# Designing a minibinder for a haemolysin-type calcium binding-related protein

The target is a haemolysin-type calcium binding-related domain-containing protein from Burkholderiales, and the sequence may represent just one domain. The site covers the strands and loops at its N-terminal end.

Target sequence: MWTIYLHGGDGNDTLRVRNSDNNYLIGDAGDDILDGAAGWDYLKGGTGNDTFLFGRGSGSDVIQQDGDAQGETDTVLFGPGVAADQLWFRQNGDSLEISIIGTSNKITMKATEVEQFKTSDGKTLLDSQVHNLVQAMAAFSPPAAGQTTLPVNYQSSLNTVIAANWQ

Starting binder, 73 residues: AGHLIIVIELDGDPKVIAKALQVMFDDFAKESGDKDIVRRIRKMLDKQLKALDKGEYDKDDIIEVIDAMGENL

This is the structural model for those sequences.
């Protein structure tokens, strides 16, 4: 069983470790891409504009940033096959959790720590709009395991909010 | 049986990186039951150990060796 601390150092790095244990990906300086891949991974972008890759098969990842200076733009990029209406937003205290509906795939971060969220089909959600999704989804239970689309009775309430905020 | 904790600084000393990779591979080879996978990863590792010895390695290639071992544990 391995626990790996992988430091990118200076420069724009792409970090990934695909073991099933907890790993720590640390981008350090530069504009880095961190892919937690499978397992339970801790992701720290460091300084610069960093991208956290998350998708089906990523398991449970945690973004852990230090308190950063203003002016950096960090992004979560959701992988292929993850549409905006397949993401469930939940906030518990300071902790923002985004899961892929019907699965155990979840990325967790301190609220407001990431500036934008993007889908691979080109939609963007700004951090300032996250609370709209959190509030709308709080009226419902998360979709059950194995459901790949929003339940029909959720859609009249949630589809409008999703479309208004994901652009 | 044990818990292996590995720290790799990709901008660090190539000798330290090489030692870390060798420790990881020795553990991987002991735990793996698939000798074909072990042989393939050994070839990848040997290429990077040579590059590290010369100080002419690519970070992406080091990550690829680590990733291949992790995927096949």

All structures here are computer models, and effects on binding are predicted from them rather than measured.

The binder's first strand pairs with the target backbone between Met1 and His7. Its first and third helices gather around target Trp2, and the third also reaches target Asp13, Arg16 and Arg18. Each step modifies the current lead, the best design so far, and is compared with it.

## Step 1: I6V and L73Q

Q: What happens when I6V shortens a strand side chain and L73Q makes the binder's last residue polar?

A: The variant ranks about level with the lead, which stays. Val6 keeps the backbone hydrogen bonds to target Thr3 and Tyr5, and Gln73 rests against target Trp2 as leucine does. Valine, like isoleucine, suits a strand, which may explain the tolerance.

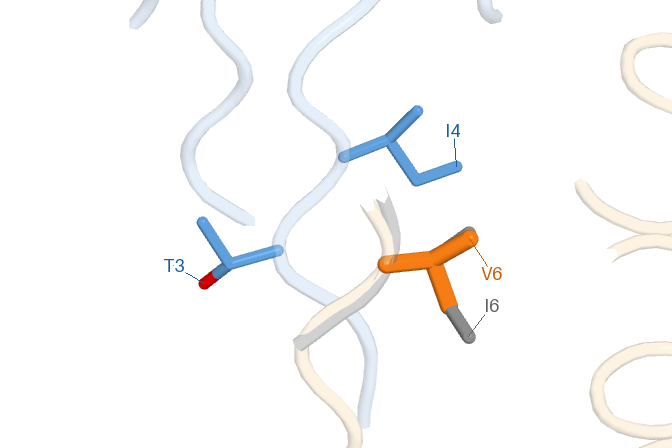
I6V beside target Thr3 and Ile4, with the old side chain gray, the new one orange and target residues blue. Only one of the repeated predictions is pictured each time, with dashes for its possible hydrogen bonds; the discussion ignores those that don't recur across predictions.

## Step 2: I6V and E71K

Q: How does I6V fare alongside E71K, a charge reversal in the third helix?

A: It scores much the same, and neither substitution is kept. Strand pairing persists. Lys71 loses glutamate's salt bridge to target Arg18 and brings like charges together, but still touches that residue and gains a backbone hydrogen bond to it, possibly in compensation.

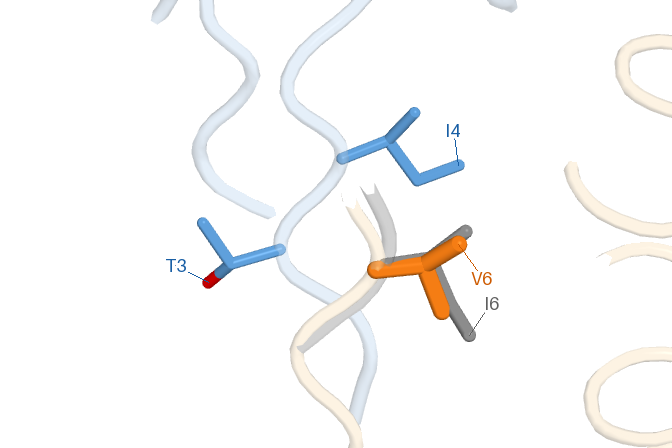
I6V with target Thr3 and Ile4.

## Step 3: I8R and G70Y

Q: What follows from I8R in the strand and G70Y in the third helix?

A: This pair ranks far lower. In the lead, Ile8 pairs with target Tyr5 and His7 and lies against Leu6, while Gly70 only grazes the target. The variant cannot be placed reliably, so either the added charge or the added bulk could be responsible.

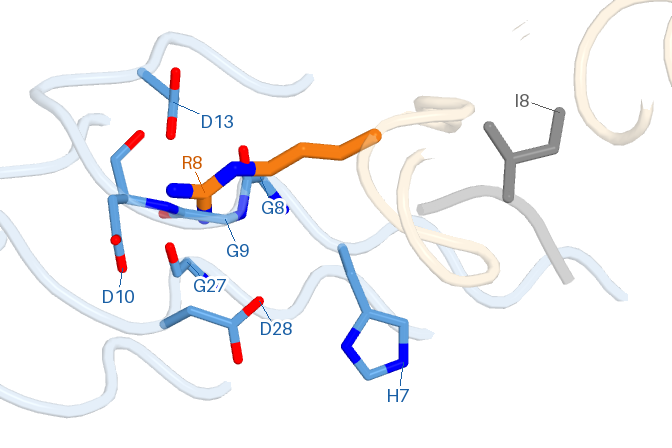
I8R, overlaid on the earlier design's pose, near target His7, Asp10 and Asp13.

## Step 4: L10V and D11R

Q: How does the loop after the binder's first strand respond to L10V and D11R?

A: The design scores far below the lead. Leu10 normally nestles against target Leu6 and Gly8, and binder Asp11 hydrogen-bonds to the backbone of target Asp10. Arginine would remove the like-charge pairing of these aspartates, yet no dependable complex emerges to show what goes amiss.

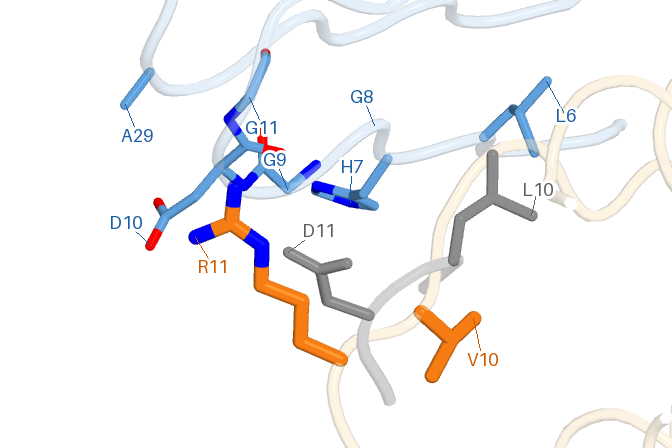
L10V and D11R, overlaid on the earlier pose, near target Leu6, Gly8 and Asp10.

## Step 5: G70Y and L73A

Q: What if G70Y adds a ring near the binder's C-terminus while L73A trims the last side chain?

A: The result ranks lower and is dropped. Unlike glycine, Tyr70 presses against target Trp2, Ile4, Val17, Asn19 and Asp21, and hydrogen-bonds to Asn23. Ala73 still touches Trp2. These richer contacts do not explain the decline.

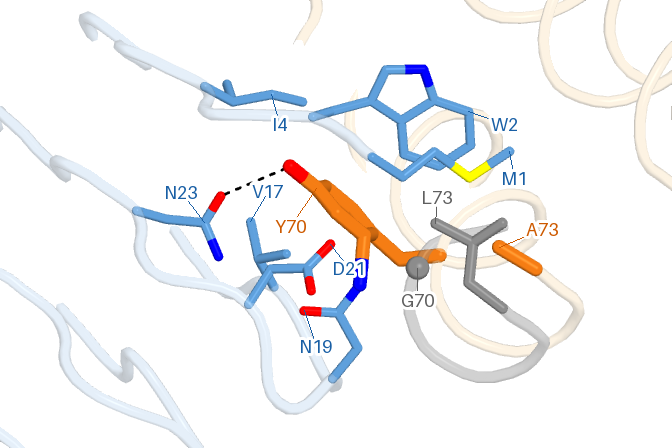
G70Y and L73A among target Trp2, Ile4, Val17, Asn19 and Asn23.

## Step 6: L10S and D67E

Q: Where do L10S in the loop and D67E in the third helix leave the design?

A: It scores far below the lead, with no trustworthy modelled arrangement. Serine lacks the nonpolar bulk that Leu10 sets against target Leu6. Glutamate keeps Asp67's charge, but its length could disturb the salt bridges to target Arg16 and Arg18. Either might contribute.

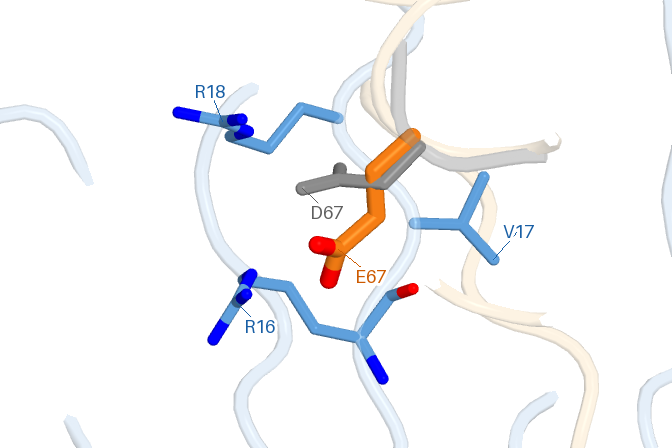
D67E, overlaid on the earlier pose, beside target Arg16, Val17 and Arg18.

## Step 7: I8P

Q: What does I8P, in the binder's strand, do alone?

A: It ranks far lower, and the binder's placement becomes uncertain. Ile8 makes backbone hydrogen bonds with target Tyr5 and His7. Proline has no amide hydrogen to donate and constrains the backbone, so it probably breaks this pairing.

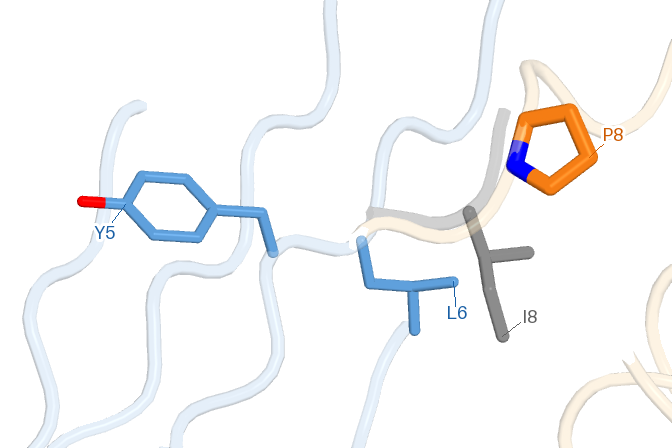
I8P beside target Tyr5 and Leu6.

## Step 8: L10Y and D11K

Q: How do an aromatic ring and a positive charge, L10Y and D11K, fare in the loop?

A: Together they score far below the lead. Without a reliable model, the fate of the loop's contacts with target Leu6 through Asp10 is unknown. As in step 4, losing leucine cannot be separated from reversing the neighbouring charge.

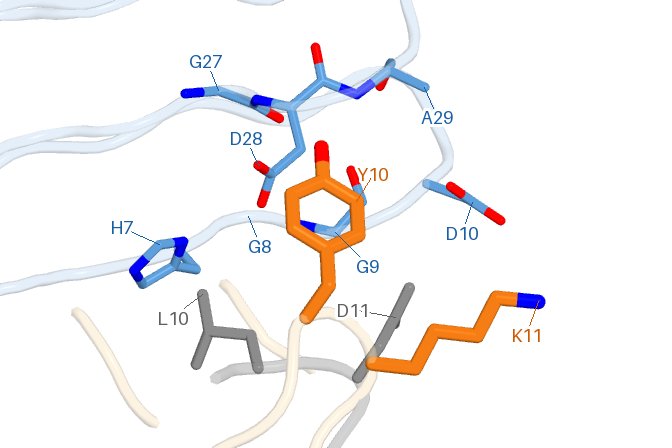
L10Y and D11K, overlaid on the earlier pose, near target His7, Gly8, Gly9 and Asp10.

## Step 9: F28L

Q: What is the effect of F28L in the first helix?

A: The ranking hardly moves, so the starting design remains the lead. Leu28 meets target Trp2 as phenylalanine does, suggesting that a nonpolar side chain serves here without being aromatic.

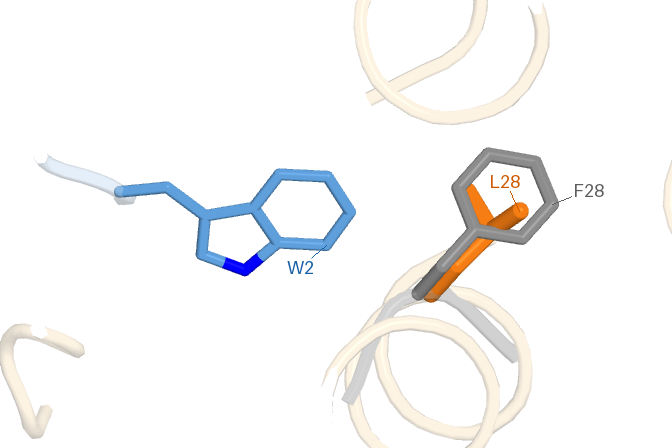
F28L next to target Trp2.

## Step 10: V7E and L73Q

Q: What comes of V7E in the strand combined with the terminal L73Q?

A: The variant scores above the lead and replaces it. Val7 touches only target Tyr5, whereas Glu7 also reaches His7 and hydrogen-bonds to it. Gln73 retains the contact with target Trp2. A longer, polar side chain plausibly suits the histidine, though this step does not isolate it. Both substitutions carry forward.

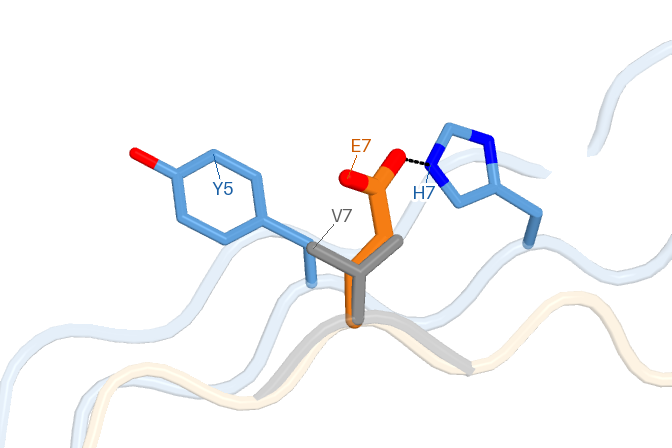
V7E with target Tyr5 and His7.

## Step 11: E7L and K59R

Q: How does the current lead take E7L in the strand and K59R in the third helix?

A: The design ranks far lower. Leu7 keeps target Tyr5 but loses the packing and hydrogen bond with His7. Arg59 reproduces lysine's bonds to the target backbone at Gly8 and Asp10, and its salt bridge to Asp13. Losing the His7 contact may matter, but the bulkier arginine could also carry a cost.

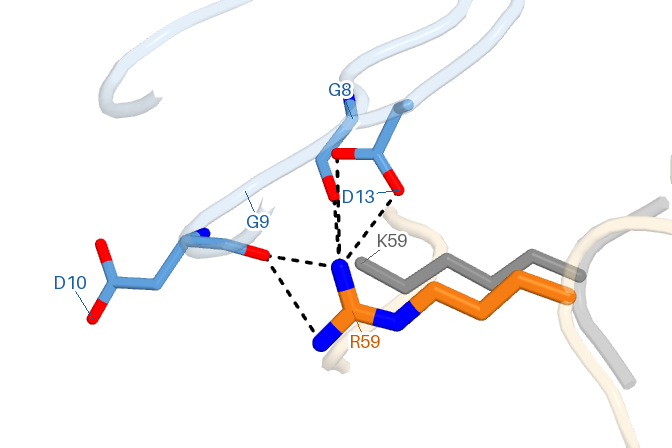
K59R near target Gly8, Asp10 and Asp13.

## Step 12: E9Y

Q: What happens when E9Y exchanges an acid in the strand for an aromatic residue?

A: It ranks higher, and Tyr9 joins the current lead. Both residues lie against target His7, so no new partner explains the gain. A flat ring may simply cover histidine better.

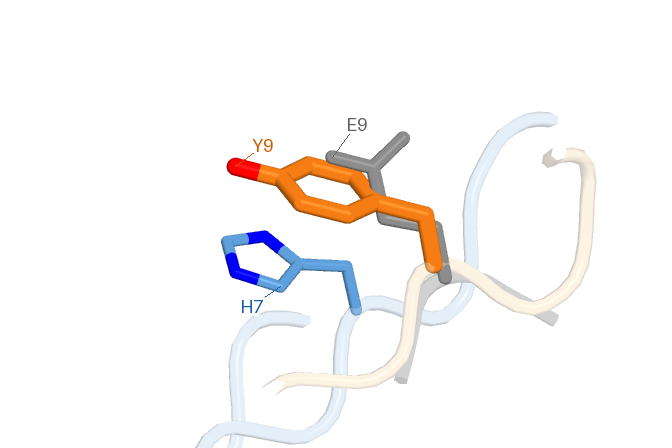
E9Y beside target His7.

## Step 13: L4M and I63Y

Q: What results from L4M in the strand and I63Y in the third helix?

A: The pair scores below the lead and is discarded. Met4 preserves leucine's strand pairing and contact with target Trp2. Where Ile63 makes only light contact, Tyr63 leans on target Leu6, Leu15 and Arg16 and bonds to the Arg16 backbone. However, binder Ile66 loses target Val17, and Asp67 loses its packing and hydrogen bond with Arg18. The ring may be displacing the helix.

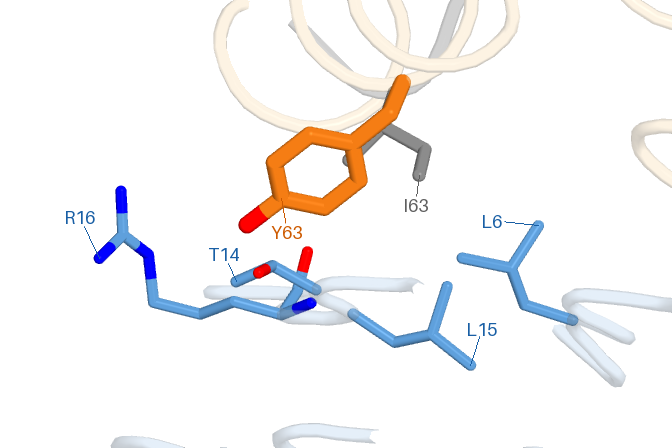
I63Y among target Leu6, Thr14, Leu15 and Arg16.

## Step 14: I6K and L10V

Q: How do I6K in the strand and L10V in the loop compare with the lead?

A: They rank far lower. Both positions keep their backbone hydrogen bonds, but Val10 touches target Gly8 instead of Leu6. Binder Ile5 loses target Tyr5 and Asp11 loses its bond to target Asp10, although Ile63 gains Leu6. Either the shorter loop side chain or the new charge could unsettle the fit.

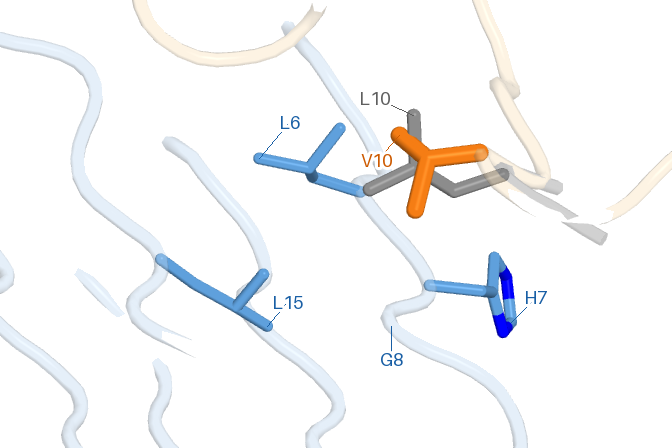
L10V near target Leu6, His7, Gly8 and Leu15.

## Step 15: Y9F

Q: What does removing the strand tyrosine's hydroxyl with Y9F do?

A: The variant scores about even with the lead, and Tyr9 stays. Phe9 also lies against target His7, which suggests that the ring, rather than the hydroxyl, accounts for the gain in step 12.

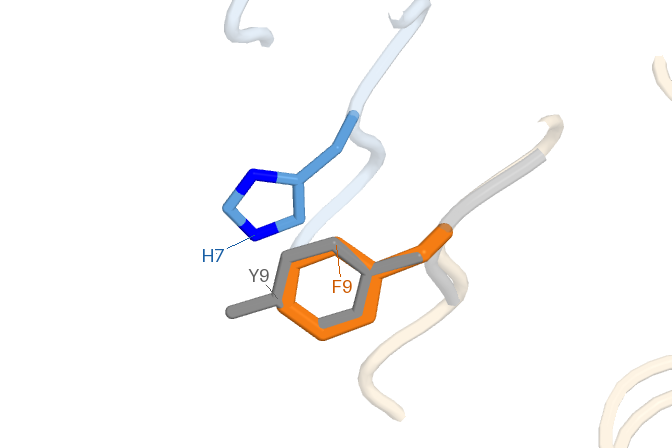
Y9F beside target His7.

## Step 16: D67N and G70A

Q: What if D67N removes a charge from the third helix and G70A adds a methyl group?

A: This design ranks higher and becomes the current lead. Asn67 gives up the salt bridges to target Arg16 and Arg18, but hydrogen-bonds to both backbones and touches Val17 and Arg18. Ala70 settles against target Trp2 and Asn19, which glycine only brushes. Elsewhere, binder Ile63 gains target Leu6, Ile66 loses Val17, and Glu71 loses a backbone bond to Arg18. Asparagine's bonding and alanine's compact, helix-friendly shape may both help, but their shares are unresolved.

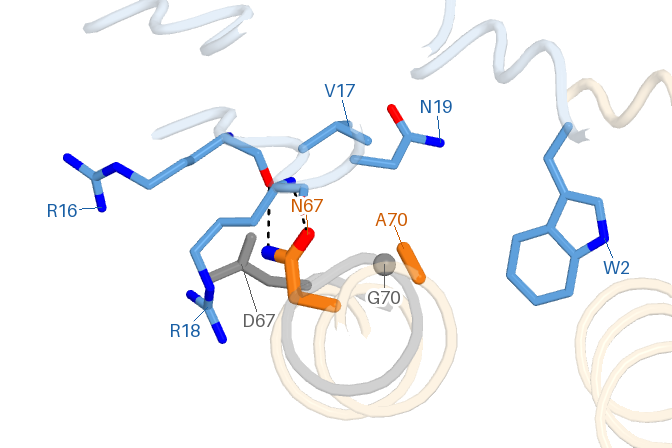
D67N and G70A with target Trp2, Arg16, Val17, Arg18 and Asn19.

## Step 17: G2D and L10Q

Q: How do G2D near the binder's N-terminus and L10Q in the loop fare?

A: They score far below the lead and are not kept. Asp2, like glycine, scarcely reaches target Met1. Gln10 retains target Leu6 and the backbone bond to His7, but loses packing against His7 and Gly8. A polar amide may suit this spot poorly, though G2D could contribute.

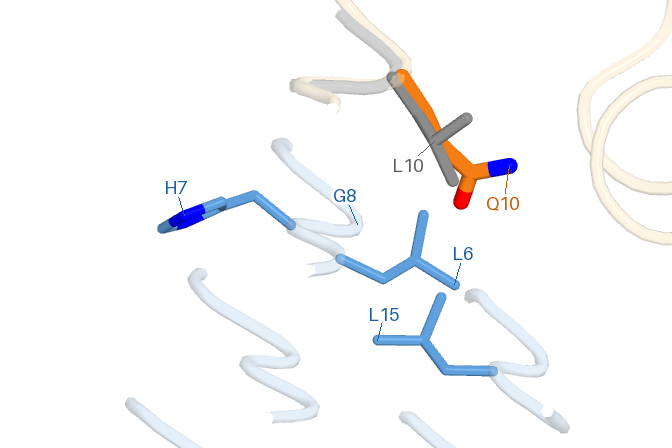
L10Q near target Leu6, His7, Gly8 and Leu15.

## The final design

The best design comes from step 16 and carries V7E, E9Y, D67N, G70A and L73Q. It ranks far higher than the start, and its interface is predicted with confidence.

Final sequence: AGHLIIEIYLDGDPKVIAKALQVMFDDFAKESGDKDIVRRIRKMLDKQLKALDKGEYDKDDIIEVINAMAENQ

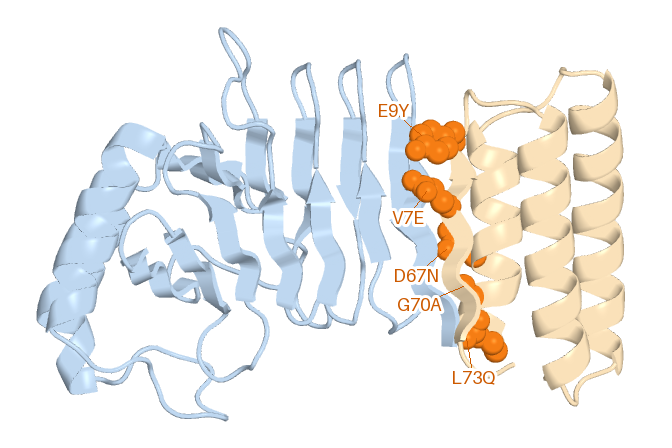
The final complex, with the target pale blue, the binder pale orange and side chains that differ from the start as orange spheres.

## What this target wants

The predictions favor a binder strand that pairs with the target backbone through Leu4, Ile6 and Ile8. Beside target His7, they favor an aromatic ring at binder position 9, and the best designs add a hydrogen-bonding glutamate at 7. Leu10 is worth keeping: every variant replacing it ranks far lower, although each carries another substitution.

Target Trp2 is surrounded by largely nonpolar binder residues, including Leu4, Met24, Phe28 and Met69, with some latitude at positions 28 and 73. Along the third helix, the favored design combines Lys59 facing target Asp13, nonpolar Ile63, neutral Asn67 and small Ala70.

The predictions argue against proline at binder position 8. On the less certain evidence of paired substitutions, they also disfavor positive charges at 6, 8 and 11, and tyrosine at 63 or 70, even where it adds contacts.